# Tuning an antibody Fv against an AraC effector-binding domain-containing protein

The target is an AraC effector-binding domain-containing protein from Bacilli: MKLYEIDSVRTNNFSKDVGEKIGQLWSQVMSQVQNDDTVIYGIYHDYENDYHGDYTLTIASEQKTVKRLLDIPSQKYELFPVDTTSEIGVIEAWQKVWSLEEESKIERTYQYDFEKYDLDGTVTLYIGIQ

The starting Fv, numbered sequentially along each chain: VH: EVQLVQSGAEVKKPGSSVKVSCKASGGSFRDDYISWVRQAPGQGLEWMGVISPIYGYTNYAQKFQGRVTITADESTSTAYMELSSLRSEDTAVYYCARYGTGSLVLDSWGQGTLVTVSS VL: NFMLTQPHSVSESPGKTVTISCTRSSGNIGNRIVQWYQQRPGSAPTTVIYENNKRPSGVPDRFSGSIDSSSNSASLTISGLKTEDEADYYCQSFDIYLFHRVFGGGTKLTVL

Predicted starting complex, target first:
């Protein structure tokens, strides 16, 4: 799957500034794109080990840019719908993923995971699985 | 029913900071989401940000990014909003408002805290 | 980002019906949650409509909300107007990516 990078950040979920870093990343991206003009992806990759460690979050679009092309390899995904009626629906979807992983009900690849923000307003979490 | 009681009015000089408190009662504070909304005199409502104590997560409006800090103390069921580098246009009534699990409805609001920024 | 535009004021007689519009400047309003708040002078806001068209407990059924995708707008309709409905009304929606709340500019309703 070929996507065009807009911006990225390196962080982890347990640092004091993770919310600020991710918020600033999205704010910079939103200043560059109009709402609902293109499908936007929040892509988690280059994991240090698992969700406890460092990772890179890259925001990308299907709309061609002058920035780097990302080529995400094919893999199996488990899909998790995001509740768009919740301010923290994305966080809640990730919590479901981590709960299932801790219970050994899914086996994650830790290659590429992403949030897809579709044109119809739906948001879906794609988790790479074995 | 959840009740939100805010700290009293404050008068501040430009360049200083203000920290407004919002004490919650009658609910599970840990599971609540506390938003801060301000209203300048004669103006409309402006969302500033939110905290989720259970997830350790904050989200701030772009306009306030870098100047606002929202925190929570579960032991006292109190949320705080701190706004730094105050200017005269920060003169407003500051409200806290909460919503619970399953809805985005801001269903309980504090009484408001007037912050006046003047020299 | 986007703006929500409301008329500055509307007025109507008791017993009549009024509609307050809320127009989204960019992005499809039909794919977003719209909520409505009532604020009486000197008071904090209260919710009258949530999730486009739902009423909280205690809000009379003469309050209704709707979405018009063709004009990219939401509407609050108040039928059987009462003098106690005189207040400021705000629409509110969300930025889907950052999930920030955005309020409209507000509408002063006068009941003559």
């Amino acid at each position: 799957m070929k996507l065009y990078e807009i911006d990225s950040v390196r962080t982890n979920n347990f640092s004091k500034d993770v919310g600020e870093k991710i918020g600033q990343l999205w704010s910079q991206v939103m200043s560059q794109v109009q709402n609902d003009d293109t499908v936007i992806y929040g892509i988690y990759h280059d994991y240090e080990n698992d969700y406890h460690g460092d990772y890179t979050l890259t925001i990308a679009s299907e709309q061609k840019t002058v920035k780097r092309l990302l080529d995400i390899p094919s893999q199996k995904y488990e899909l998790f719908p995001v509740d768009t009626t919740s301010e923290i629906g994305v966080i809640e979807a990730w919590q479901k993923v981590w709960s299932l992983e801790e219970e050994s009900k899914i086996e994650r690849t830790y290659q590429y995971d992403f949030e897809k923000y579709d044109l119809d307003g739906t948001v879906t979490l794609y988790i790479g699985i074995q | 029913e959840v009740q939100l009681v805010q700290s009293g009015a404050e008068v501040k000089k430009p360049g200083s900071s203000v920290k407004v408190s919002c004490k919650a009662s009658g609910g599970s504070f840990r599971d609540d989401y506390i938003s801060w909304v301000r209203q300048a005199p004669g103006q409309g409502l402006e969302w500033m940000g939110v905290i989720s104590p259970i997830y350790g997560y904050t989200n701030y409006a772009q306009k306030f990014q870098g100047r606002v800090t929202i925190t929570a103390d579960e032991s006292t069921s109190t949320a705080y909003m701190e706004l730094s580098s105050l200017r005269s246009e920060d003169t407003a009534v500051y409200y806290c408002a909460r919503y619970g699990t399953g809805s985005l409805v801001l269903d309980s609001w504090g009484q408001g805290t007037l912050v006046t920024v003047s020299s | 980002n986007f703006m929500l535009t409301q008329p500055h004021s509307v007025s109507e007689s008791p017993g009549k019906t009024v509609t307050i519009s809320c127009t989204r400047s960019s992005g499809n309003i039909g794919n977003r949650i719209v909520q409505w708040y009532q604020q009486r002078p000197g008071s904090a806001p209260t919710t009258v409509i949530y999730e486009n068209n739902k009423r909280p407990s205690g809000v009379p059924d003469r309050f209704s909300g709707s979405i018009d995708s063709s004009s990219n707008s939401a509407s609050l309709t108040i039928s059987g107007l009462k003098t106690e409905d005189e207040a400021d009304y705000y629409c509110q929606s969300f930025d889907i990516y950052l999930f920030h709340r955005v309020f409209g500019g507000g509408t002063k309703l006068t009941v003559l």

Every structure and binding effect described here is inferred by computation, not observed in an experiment.

## CDR-H3 and target E87

The first step is VH Y99S, and predicted binding moves sharply upward from the start. The CDR-H3 tyrosine lies against target loop residue E87 and hydrogen-bonds to it. Serine keeps that bond with far less bulk, and VH Y33 now reaches the same glutamate, so the swap may relieve crowding. This variant becomes the working design.

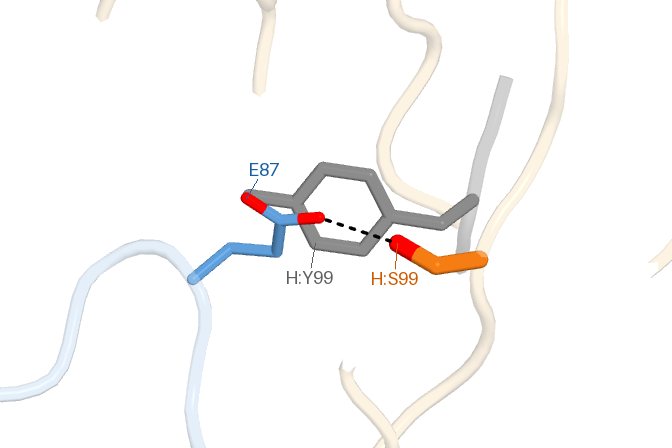
VH Y99S beside target E87, with the old side chain gray, the new one orange and the target blue. Here and below, any dashes link polar atoms that lie close in one sampled model; some don't hold up in repeat predictions, and the text doesn't count them.

## CDR-L3 and CDR-H2

VL L98D is likely detrimental to binding relative to the working design, and is dropped. The CDR-L3 leucine rests on G23 and W26 in a target helix, whereas aspartate only grazes target M30. Among other shifts, neighboring VL Y97 loses target W26. A charged group is probably a poor match for this greasy patch.

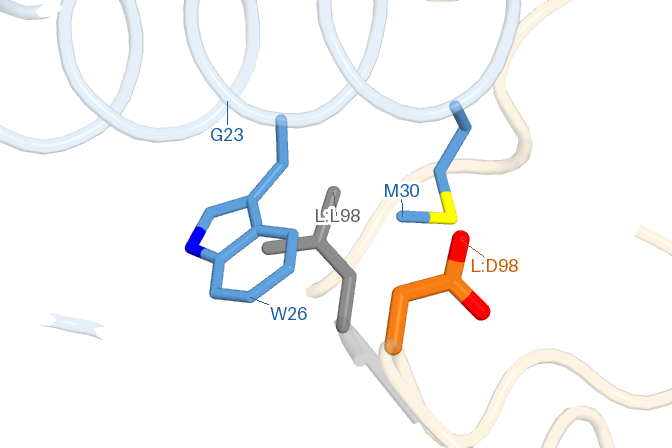
VL L98D with target G23, W26 and M30.

Next comes VH V50Y, in CDR-H2, and the result is a much looser predicted binder than the working design. Valine, which stays, just brushes target E87. The tyrosine variant cannot be placed reliably, so a lack of room for the ring is only a guess.

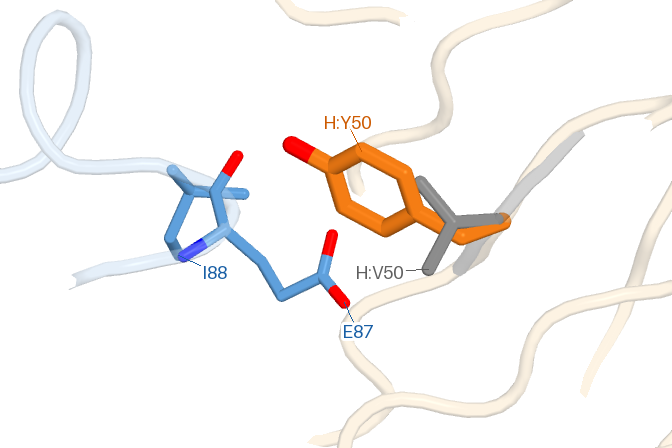
VH V50Y laid onto the earlier design's pose, with target E87 and I88.

One would expect the VL L98I variant to bind far more weakly than the working design. Leucine sits against target G23 and W26, but the isoleucine variant yields no trustworthy structure, leaving no contacts to explain the loss. Leucine is retained.

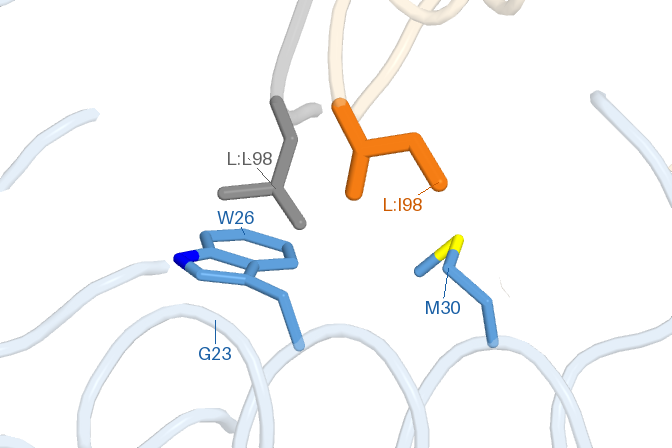
VL L98I with target G23, W26 and M30.

Per the model, VL Y97W moves binding neither up nor down. This CDR-L3 tyrosine already nestles among target W26, M30, I40 and Y117. Tryptophan keeps those partners and extends to target V33, Q34 and N35. Either aromatic ring seems to serve, with no evident reward for the wider footprint, so the working design keeps tyrosine.

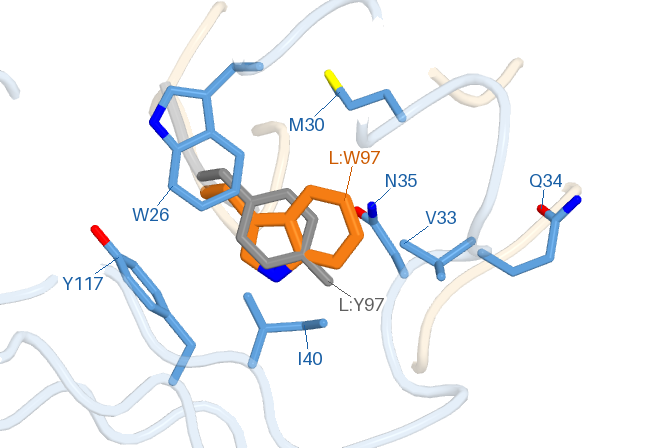
VL Y97W with target W26, M30, V33, Q34, N35, I40 and Y117.

## CDR-H1 and CDR-L1

VH Y33V is likely beneficial for binding, and it joins the working design. The CDR-H1 tyrosine touches target E87 and I88 and hydrogen-bonds to target E92. Valine keeps only the I88 contact. Meanwhile VH Y55 settles against target E92, and VH S99 loses its bond to target E87. A compact nonpolar side chain may fit this loop well enough to outweigh the lost hydrogen bonds.

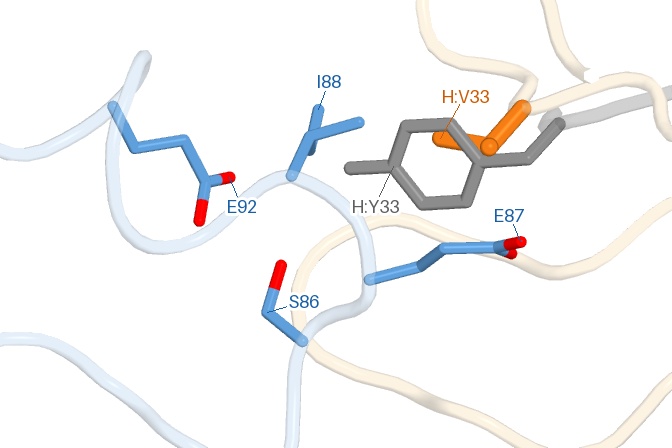
VH Y33V with target S86, E87, I88 and E92.

With VL N28V, in CDR-L1, the modelled binder is about as tight as the working design. Asparagine only skims target D36, and valine finds no lasting partner. This peripheral position appears to contribute little either way, and the swap is not kept.

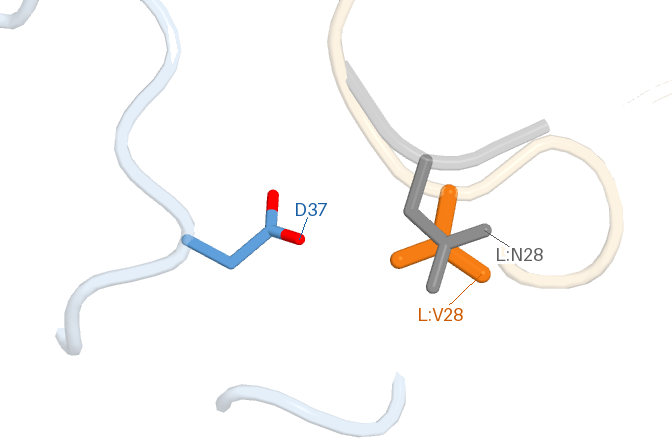
VL N28V with target D37.

## VH along the target's T85–I88 loop

The VH L104I variant should, by prediction, bind about as tightly as the working design. Both CDR-H3 side chains lie along target T85, S86 and E87. Isoleucine adds a backbone-to-backbone hydrogen bond with T85, while VH S35 bonds to target E87 and VL E51 meets target T85. These additions bring no clear gain, so leucine remains.

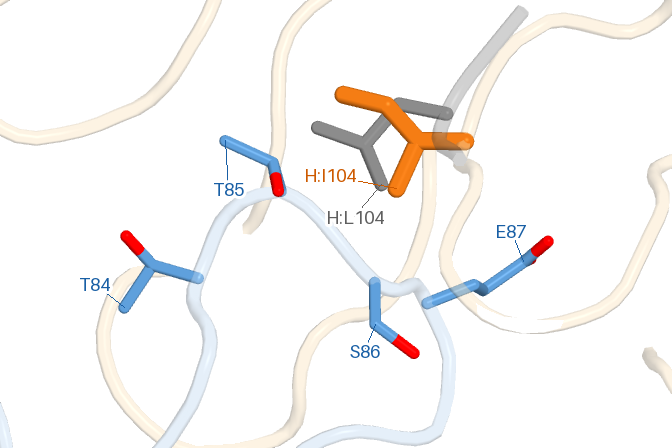
VH L104I with target T84, S86, T85 and E87.

After VH S52R, computed binding falls far below that of the working design. The CDR-H2 serine touches target I88. Arginine does too, and adds a salt bridge to target E92, but VH V33 loses its hold on I88. The long side chain may disturb a close fit at a cost the charge pair cannot repay. Serine stays.

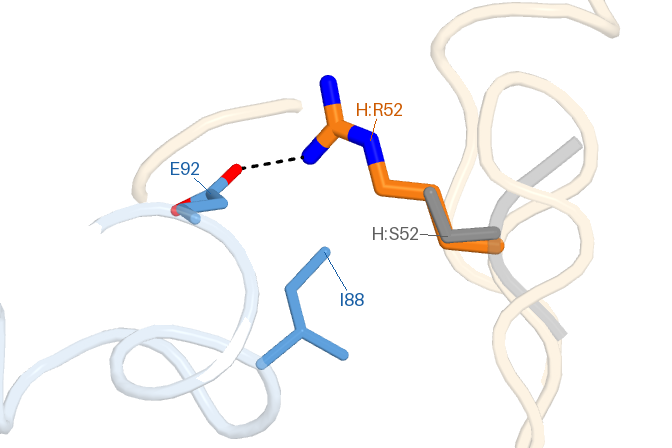
VH S52R with target I88 and E92.

## Back to CDR-L3 and CDR-H1

VL L98I, now tried on the working design that carries VH V33, is likely harmful to binding and is again set aside. Isoleucine holds target W26 but gives up leucine's contact with target G23, and VL F99 parts from target V90. Since aspartate and isoleucine both fare worse, the site seems to need leucine's shape as well as its greasiness. Isoleucine branches closer to the backbone, which may spoil the fit.

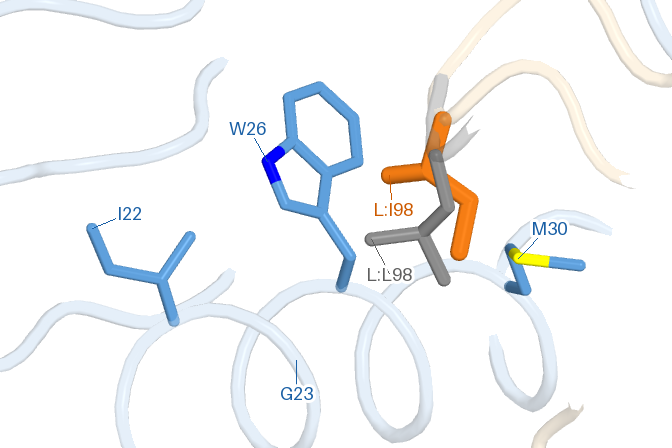
VL L98I with target I22, G23, W26 and M30.

This step tests VH V33M, which gives a looser predicted binder than the working design. Methionine spans target E87 and I88, where valine meets only I88. Although VL picks up contacts elsewhere, VH S52 loses target I88 and VL F99 loses target V90. Valine stays, and its edge over both tyrosine and methionine suggests that a short side chain suits this spot.

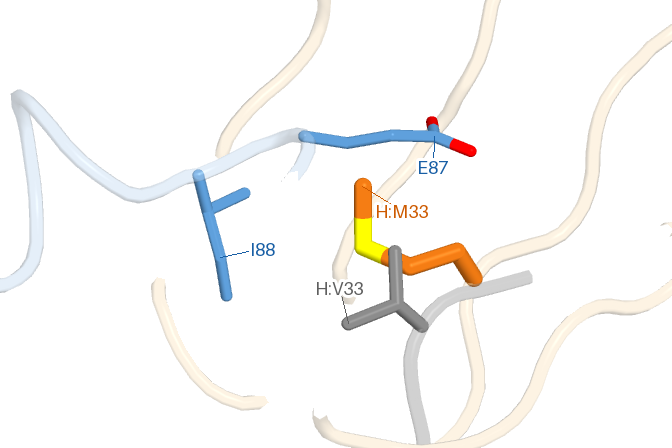
VH V33M with target E87 and I88.

## VL along the target's T84–E87 stretch

One would expect VL I33Y to tighten binding compared with the working design, and it is carried forward. In CDR-L1, isoleucine touches target T85 alone, while tyrosine covers T84 as well. VH S103 gains a backbone-to-backbone hydrogen bond with target T85, VH V33 reaches target E87, and VL N31 shifts from target D120 to G121. The broad ring may help seat the target loop against both chains.

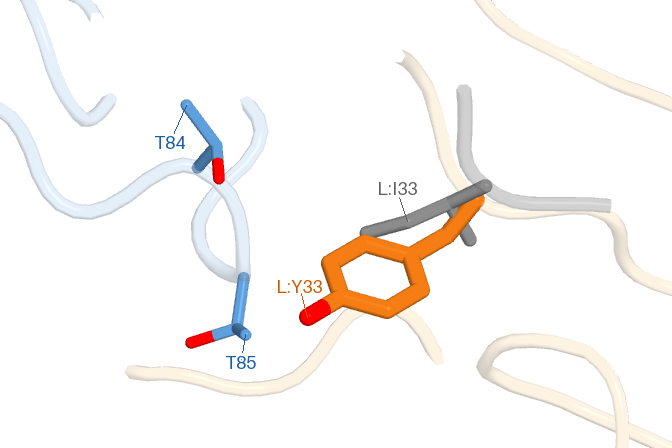
VL I33Y with target T84 and T85.

Modelled binding after VL E51Q stays about level with the working design. The CDR-L2 glutamate leans on target T85, and glutamine makes only glancing contact there. The negative charge appears to matter little, and glutamate is left in place.

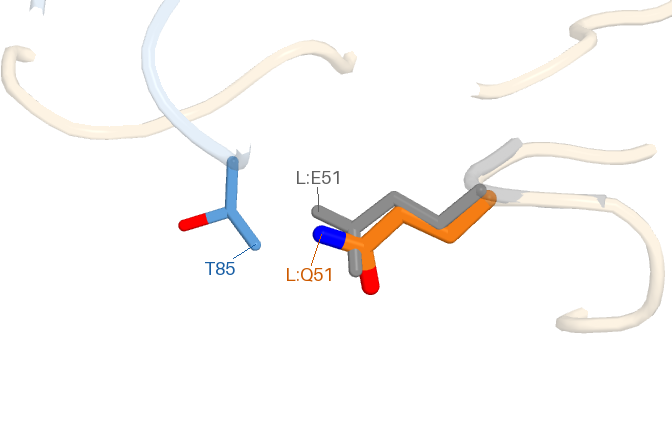
VL E51Q with target T85.

VL R101K is predicted to be detrimental to binding, so the working design keeps its CDR-L3 arginine. Both residues form a salt bridge with target E87. With lysine, however, VH S103 loses its bond to target T85, VH L104 leaves target S86 and VL Y33 leaves target T84, though new contacts form elsewhere. Arginine's flat, branched tip may position the loop in a way that charge alone cannot.

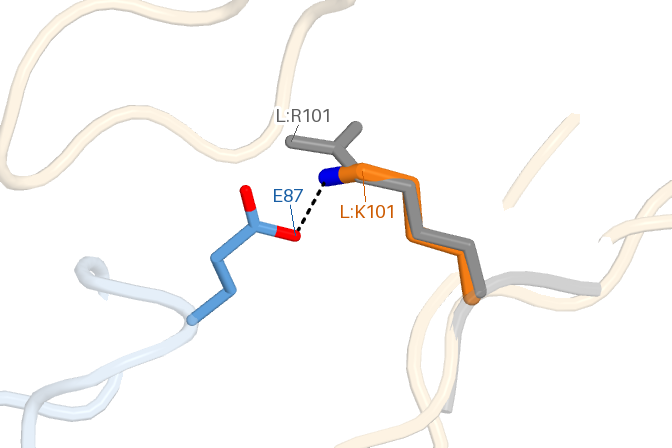
VL R101K with target E87.

## The whole interface

The best design combines VH Y99S + VH Y33V + VL I33Y. It is predicted to bind far better than the start, with a confidently modelled interface.

Its sequence: VH: EVQLVQSGAEVKKPGSSVKVSCKASGGSFRDDVISWVRQAPGQGLEWMGVISPIYGYTNYAQKFQGRVTITADESTSTAYMELSSLRSEDTAVYYCARSGTGSLVLDSWGQGTLVTVSS VL: NFMLTQPHSVSESPGKTVTISCTRSSGNIGNRYVQWYQQRPGSAPTTVIYENNKRPSGVPDRFSGSIDSSSNSASLTISGLKTEDEADYYCQSFDIYLFHRVFGGGTKLTVL

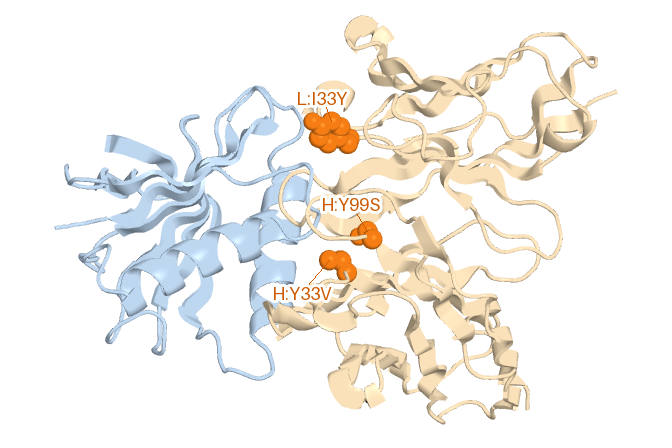
The final complex, with the target pale blue, the binder pale orange and the side chains that differ from the start as orange spheres.

## What this target wants

The predictions favor a close fit around the target's T84–I88 loop. Target E87 takes a salt bridge from arginine at VL 101 and a hydrogen bond from a small serine at VH 99. Target I88 suits compact residues at VH 33 and VH 52, alongside VH Y55 and VH Y57. Tyrosine is preferred at VL 33, over target T84 and T85, while leucine or isoleucine serves at VH 104.

At the patch around target W26 and M30, the predictions favor an aromatic ring at VL 97 and leucine specifically at VL 98. The swaps tried at VL 28 and VL 51 make little difference.

The models argue against bulky side chains at VH 33, 50, 52 and 99, aspartate or isoleucine at VL 98, and lysine at VL 101. On this surface, an extra contact or salt bridge is no guarantee of tighter predicted binding.